# Minibinder variants against a Pseudonocardiaceae alpha/beta hydrolase

A tryptophan on a strand marks the site considered here, amid glycine-rich loops and scattered acidic side chains. The target is an alpha/beta hydrolase family protein from Pseudonocardiaceae, and the binder is a 68-residue, two-helix miniprotein. Every structure and binding outcome below was predicted, and nothing was measured.

Target sequence: MVAPGPTGYDSDPRAGGPALLWSGTTGSPVLFVLDPADELKPADVPPAWADLVADRQVAWCRVRADGALTEADELLADPDGLGSPIDLVTSGRAGLETLDLACRHTDTVRSVLFVDPEETEAGPGSGTAIPDNRRREQESLRTRELESAGVAVRVIARDHIGRPTPLSHPDVAAAVRRAVTELDRGGA

Starting binder: DEDAEFFEFNMIYRQARSWYLYLKRQYEKNGKKIPKETLEKFQKIFEKLERLRERWRRRRRRRRRRRR

Folding the sequences together gives this model.
């Protein structure tokens, strides 16, 4: 006997809590993190990001949570009171989704910052997944669209040994700091 | 100043919105685990925050237009 449990996601401690977690300094520039790996438990910014939240707002979006991308889209569509500039941070597993989001909000988003852009969803089994080569083609199209609209698209970190770097890692936080500092100066 | 208060209010509003949307989805998927009265309390709080936010936004827009 196998009954689908109405509590399937109740057994996953990472599924609890809101899709978007806000922290940091109100009125400051926004780092909008699109996390496909569900790295962040509800309630806390990663310790390695502590210096960033001291002078920035961090919105951590668990993109696999129900309604997460819709909530992100709605907030970027009404940016009054958010803070500016707004930079998106993501990894390759959420790359297309993040580029799509940025393309809908080119007047609001300053940049898209990638960690491990070649990382894709592992394994077969998603009947609705876009094949990897088609996904890369779509990512390239969105990237060109963003750049022509004045939105920077940058790779800020890569793991060269084949293990993806988590967005919560200190090296990612340092790379984000360097990238936004450079963008604040006009990217000279 | 008044812009700083607006940004701070909007942080509170966004936090409340995120929690309300989470609870609403939990009720819709697992309705018997979250009492309907609890969802209704959060809904009323969020709706009040929406009205205050819109009043504040209208006031800011009028002030900015008069400065031109």
């Amino acid at each position: 006997m196998v009954a689908p449990g109405p509590t399937g996601y109740d057994s996953d401690p990472r599924a609890g809590g809101p899709a978007l977690l806000w922290s940091g300094t109100t009125g400051s520039p926004v780092l909008f993190v699109l996390d496909p790996a569900d790295e962040l438990k509800p309630a806390d910014v990663p310790p390695a990001w502590a210096d960033l939240v001291a002078d920035r707002q961090v919105a951590w979006c668990r993109v696999r949570a129900d309604g997460a991308l819709t909530e992100a889209d709605e907030l970027l569509a009404d940016p009054d009171g958010l803070g500016s500039p707004i930079d998106l941070v993501t990894s390759g597993r959420a790359g297309l989704e993040t580029l799509d989001l940025a393309c809908r909000h080119t007047d609001t988003v300053r940049s898209v910052l990638f960690v491990d852009p070649e990382e894709t969803e592992a394994g077969p089994g998603s009947g609705t997944a876009i094949p990897d080569n088609r996904r890369r083609e779509q990512e390239s199209l969105r990237t060109r669209e963003l750049e022509s609209a004045g939105v920077a698209v940058r790779v800020i970190a890569r793991d060269h040994i084949g293990r993806p770097t988590p967005l919560s890692h200190p090296d990612v936080a340092a790379a984000v700091r360097r990238a936004v500092t450079e963008l604040d100066r006009g990217g000279a | 100043d008044e812009d700083a208060e607006f940004f701070e209010f909007n942080m509170i509003y966004r936090q409340a919105r995120s929690w309300y949307l989470y609870l609403k989805r939990q009720y819709e998927k697992n309705g018997k685990k979250i009492p309907k009265e609890t969802l209704e309390k959060f809904q009323k709080i969020f709706e009040k925050l929406e009205r205050l936010r819109e009043r504040w936004r209208r006031r800011r827009r009028r002030r900015r237009r008069r400065r031109r």

The binder's first helix ran across target W22 and P18, while its second faced target D78 and D80. All changes refer to binder residues, and each variant was made from, and compared with, the best design so far.

## 1. F6L/S18N/Q26M

F6L/S18N/Q26M made binding much less likely, by the model, and was dropped. In the first helix, F6 had rested against target D80 and G81, and S18 against target P18, while Q26 had no stable partner. The variant could not be placed reliably, so contacts cannot explain the loss.

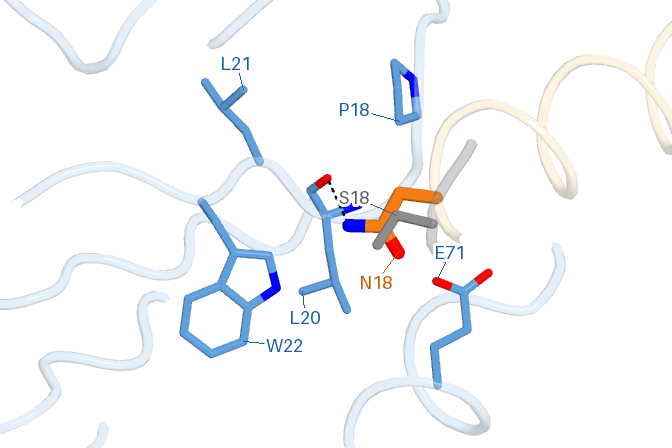
S18N near target P18, L20 and W22, with the old side chain gray, the new one orange and target residues blue. These views use one predicted model apiece and draw its polar contacts as dashes; a bond that most other predictions lack is treated as absent in the text.

## 2. R53Y/R57Y

With R53Y/R57Y, the predicted likelihood of binding hardly moved, and the arginines stayed. Their salt bridges from the second helix to target D78 and D80 disappeared. Y53 hydrogen-bonded to D78, Y57 only grazed the aspartates, and binder R14 gained a salt bridge to D78, perhaps compensating.

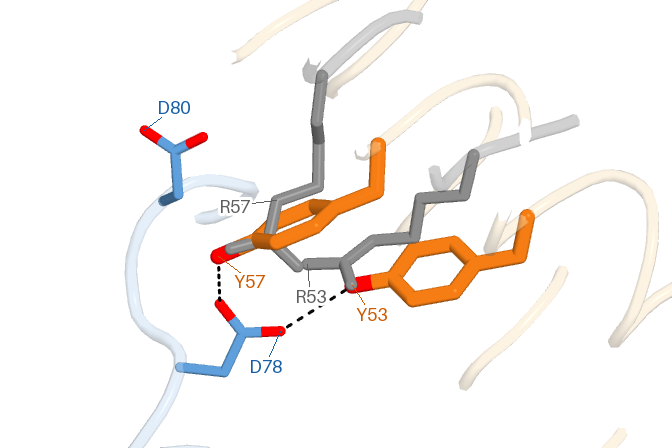
R53Y/R57Y beside target D78 and D80.

## 3. R14K/L21M/R25M

The model judged R14K/L21M/R25M less likely to bind, and it was discarded. K14 retained contact with target W22, L75 and L82 but lost arginine's hydrogen bonds to target Q57 and G81. M21 left target E71, and uncharged M25 lost both the salt bridge to E71 and the hydrogen bond to the target's D66 backbone. Any of these losses could have contributed.

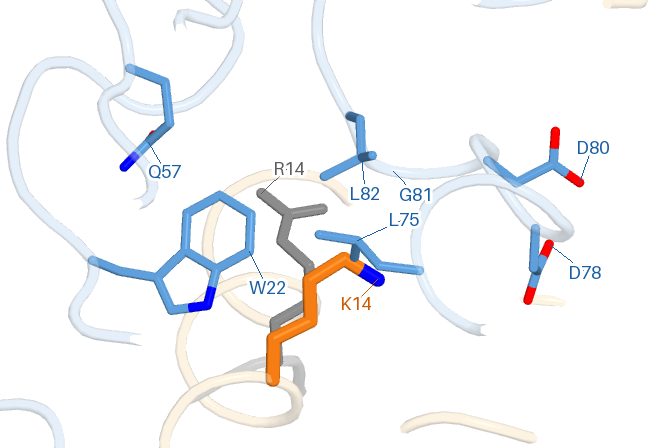
R14K among target W22, Q57, L75, G81 and L82.

## 4. F7L/Y22R

F7L/Y22R lowered the modelled chance of binding and was not kept. L7 touched target T26 and G81 but lost phenylalanine's contacts with G27 and L82. Binder Y22 had covered target G16, G17 and P18, hydrogen-bonding to the G17 backbone; arginine reached only G16, and the binder shifted. Flat rings may suit these loops because glycine leaves the backbone exposed.

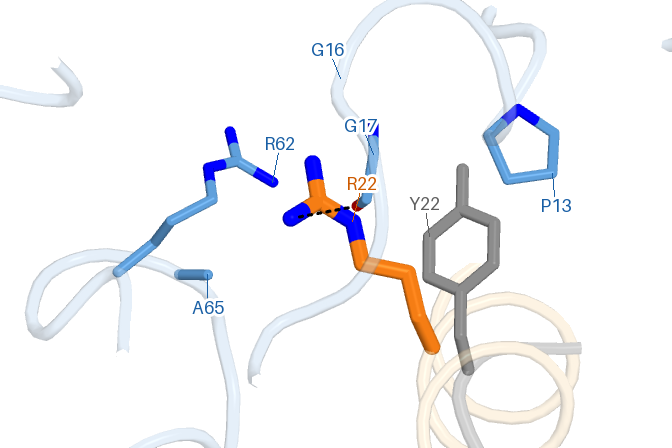
Y22R near target G16 and G17, with the old binder laid onto the new pose.

## 5. F6Y/N10V/N30L

F6Y/N10V/N30L was about as likely to bind, by the model, and was set aside. Y6 preserved the ring's contacts with target D80 and G81, adding a hydrogen bond to D80. Valine, like asparagine, lay against G81, and loop position 30 remained unengaged.

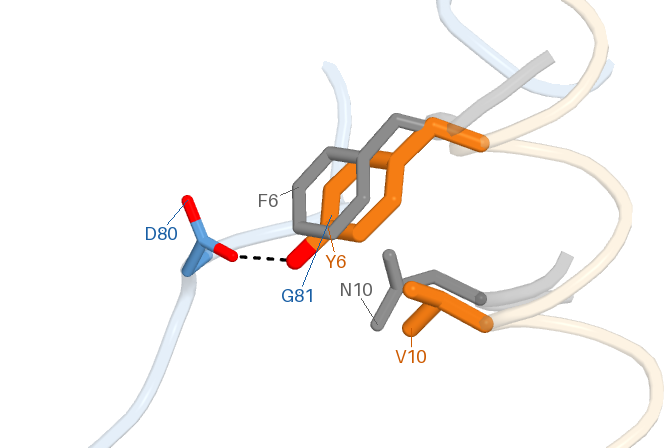
F6Y/N10V beside target D80 and G81.

## 6. S18A/R57K

S18A/R57K was predicted to be more likely to bind and became the best design so far. A18 met target P18 as serine had, while K57 kept the salt bridge to target D78 but not to D80. Alanine favors helices and offers proline a small nonpolar neighbor, a plausible benefit, although neither change was tested alone.

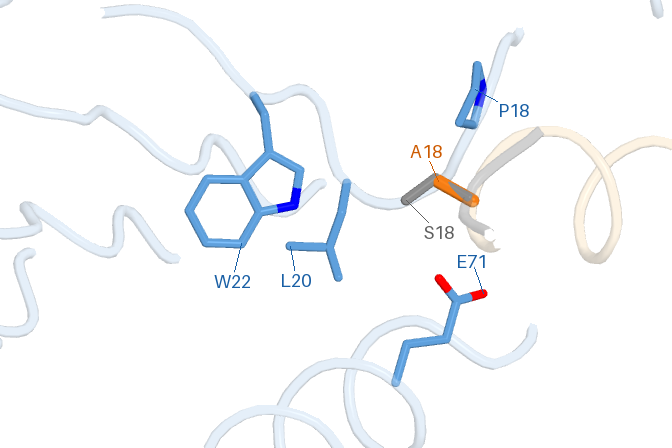
S18A near target P18, L20 and W22.

## 7. L21R/R25L/R60E

Predicted binding became far less likely with L21R/R25L/R60E, which was rejected. R21 formed a salt bridge to target E74, while binder R17 lost its own. L25 gave up arginine's bonds to target D66 and E71, and E60 replaced a residue that had only brushed target D80. As in variant 3, removing positive charge at 25 may have hurt on this acidic surface.

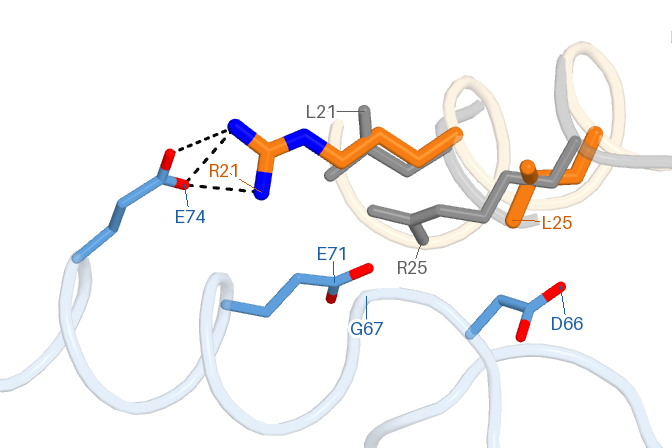
L21R/R25L facing target D66, G67, E71 and E74.

## 8. F7L/E8T

F7L/E8T was much less likely to bind in the model and went no further. Leucine still reached target G27 and G81 but again missed L82, and T8 had less contact with target T26 than glutamate had. The smaller side chain at 7 may have left the space between the target loops underfilled.

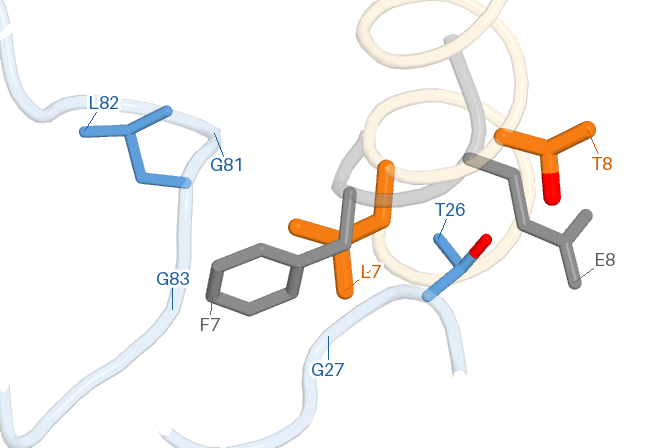
F7L/E8T near target T26, G27, G81 and L82.

## 9. M11F/E50K/R60W

M11F/E50K/R60W raised the predicted likelihood of binding and was carried forward. Methionine had touched target W22, whereas F11 also spanned S23 and T26. W60 settled against target D80, with which binder R61 gained a salt bridge. K50 had no lasting contact, though positive charge suits an acidic target. Broader coverage by the rings may have helped, but no change was isolated.

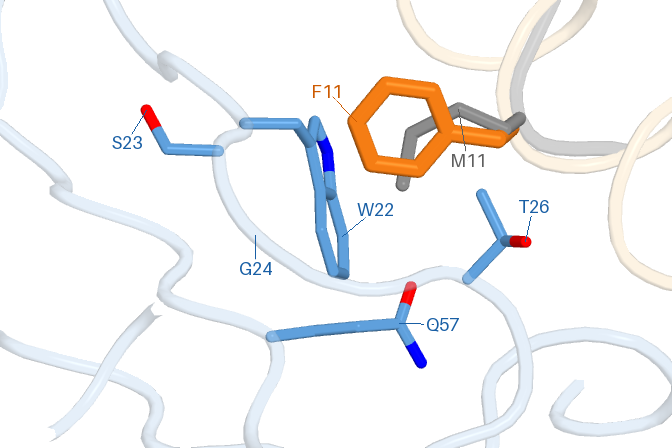
M11F beside target W22, S23 and T26.

## 10. F11E/R17K

F11E/R17K left the modelled chance of binding essentially unchanged and was not adopted. Glutamate exchanged the ring's broad contact for a hydrogen bond to target T26, and K17 maintained the salt bridge to target E74. An aromatic residue at 11 therefore appeared dispensable when a polar contact replaced it.

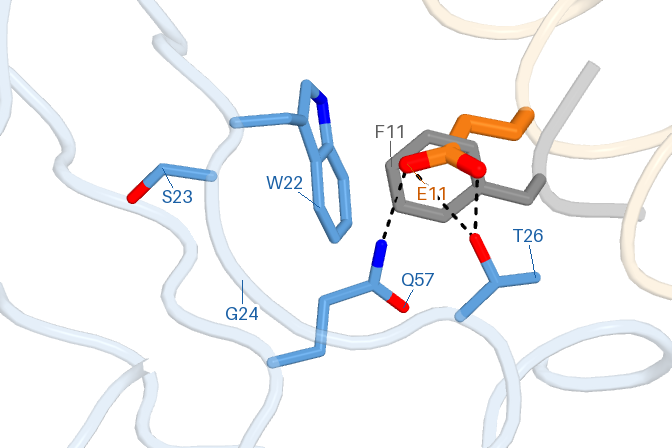
F11E beside target W22, S23 and T26.

## 11. F7L/F11L

By the model, F7L/F11L was less likely to bind, so both phenylalanines remained. L7 lost target L82 once more. L11 touched only target T26, offering neither the reach of phenylalanine nor the hydrogen bond of glutamate.

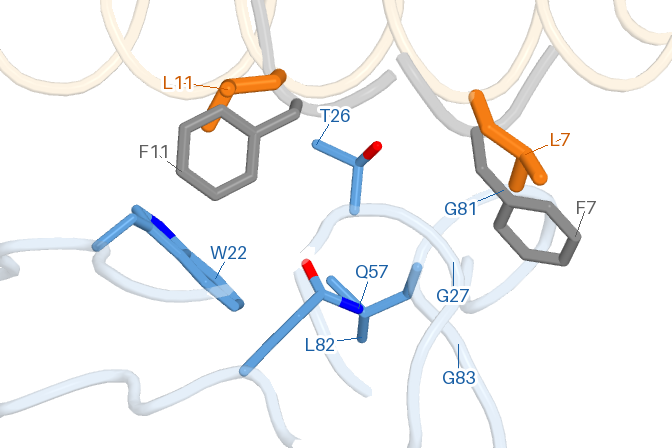
F7L/F11L among target W22, T26, G27, G81 and L82.

## 12. F7Y/E54N

F7Y/E54N made little difference to the predicted chance of binding and was left behind. Tyrosine preserved the contacts with target G27, G81 and L82, consistent with a preference for a ring here. N54 removed a negative charge near target D78, without evident benefit.

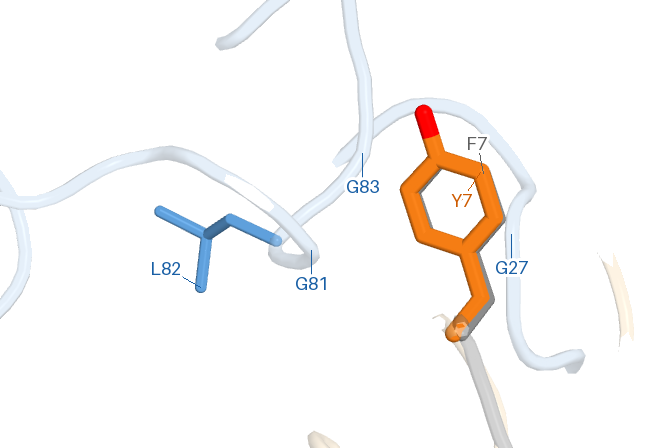
F7Y against target G27, G81 and L82.

## 13. R14Q/G31P

R14Q/G31P was more likely to bind, by the model, and became the best design so far. Q14 kept target W22 but relinquished Q57, L75, G81 and L82. Meanwhile, binder F7 gained target T26, N10 hydrogen-bonded to the G81 backbone, and Q15 leaned against W22. The shorter side chain may have let its neighbors settle closer, or P31, away from the target, may have stiffened the binder's loop.

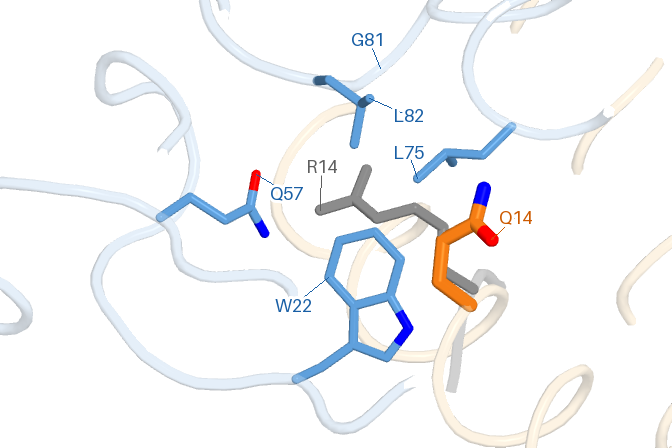
R14Q among target W22, Q57, L75, G81 and L82.

## 14. E8K/W19E/K48E

The model rated E8K/W19E/K48E about equally likely to bind, and it was not retained. Position 8 skimmed target T26 with either charge, and 48 stayed off the interface. E19 lost most of tryptophan's contact with target P18 and P42, apparently at little cost.

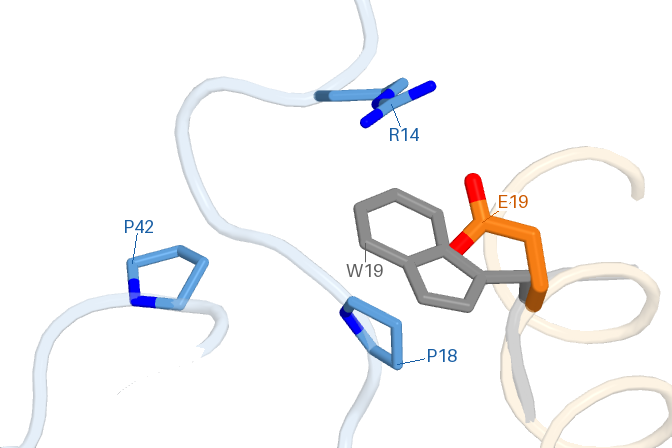
W19E near target P18 and P42.

## 15. W19E/K33N

W19E/K33N likewise had no clear effect on predicted binding and was passed over. E19 only grazed target Y9 and P18, and N33 lost lysine's hydrogen bond to the target's D10 backbone. Binder L23 gained contact with Y9, possibly offsetting these losses.

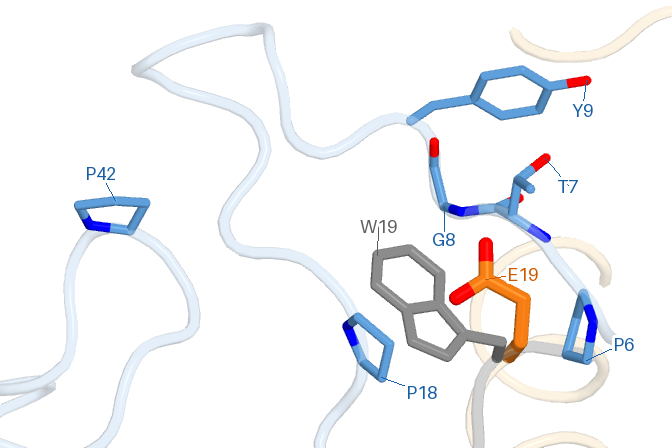
W19E near target Y9, P18 and P42.

## 16. Q15K/F46Y

For Q15K/F46Y, the computed likelihood of binding held level, and neither change was kept. Lysine, whose long methylene chain can lie along a ring, contacted target W22 as glutamine had. Position 46, in the second helix, remained clear of the target.

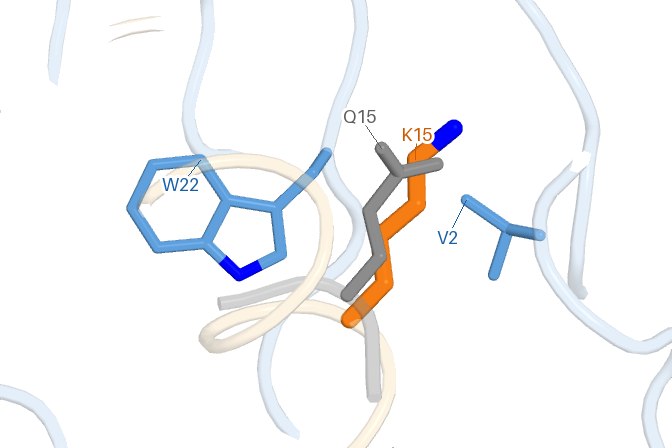
Q15K beside target W22.

## 17. F7I/E8T

F7I/E8T sharply reduced the modelled likelihood of binding and was discarded. Branched isoleucine retained target T26 and G81 but lost G27 and L82, while position 8 still only brushed T26. Loss of the ring was the likelier cause, although threonine could also have weakened the helix.

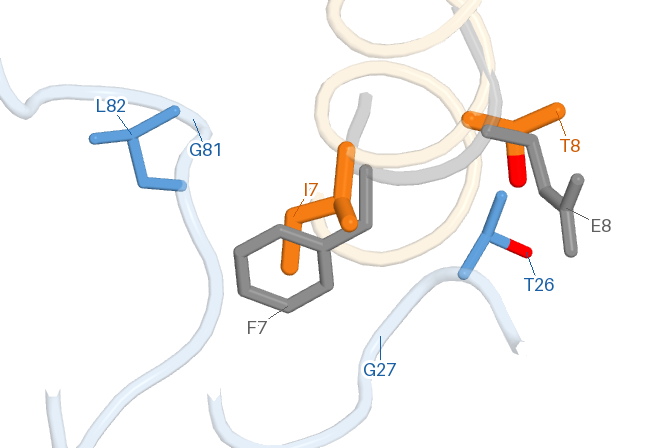
F7I/E8T near target T26, G27, G81 and L82.

## 18. Q14T/W19F

Q14T/W19F was far less likely to bind, by the model, and was dropped. The binder shifted: position 14 moved from target W22 to L75, and 19 from target P18 and P42 to P13. Binder Q15 also lost W22. Since 19 had tolerated glutamate, suspicion fell on the short, branched threonine.

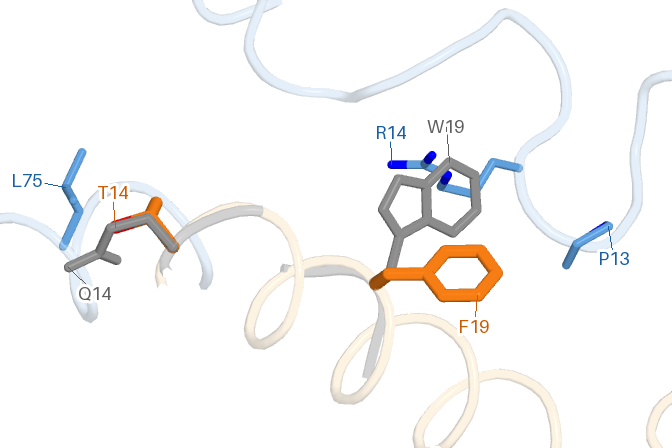
Q14T/W19F near target P13 and L75, with the old binder laid onto the new pose.

## Final design and target preferences

Variant 13 was the best overall, carrying M11F/R14Q/S18A/G31P/E50K/R57K/R60W. It was predicted to be far more likely to bind than the starting design, with a confidently modelled interface.

Final binder: DEDAEFFEFNFIYQQARAWYLYLKRQYEKNPKKIPKETLEKFQKIFEKLKRLRERWKRRWRRRRRRRR

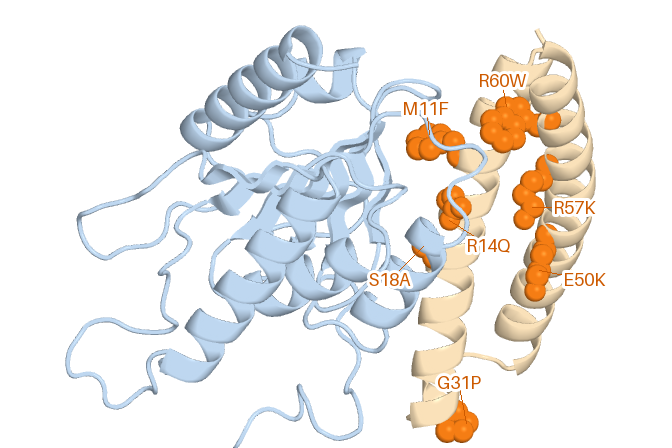
The final complex, with the target pale blue, the binder pale orange and side chains that differ from the start as orange spheres.

The predictions favored an aromatic ring at binder position 7, reaching target G27, G81 and L82, and a ring at 6 beside D80. Near target W22 and T26, they favored phenylalanine or a hydrogen-bonding glutamate at 11, glutamine at 14, and glutamine or lysine at 15. Around target P18, the preferred design had a small residue at 18 and tyrosine at 22. Basic residues at 17 and 25 matched target E74 and E71, and W60 covered D80. Positions 53 and 57 accepted tyrosine, and 19 accepted glutamate.

The predictions argued against aliphatic residues at 7, uncharged hydrophobic residues at 25, threonine at 8 or 14, asparagine at 18 and arginine at 22. Because changes were always combined, each preference remains an inference.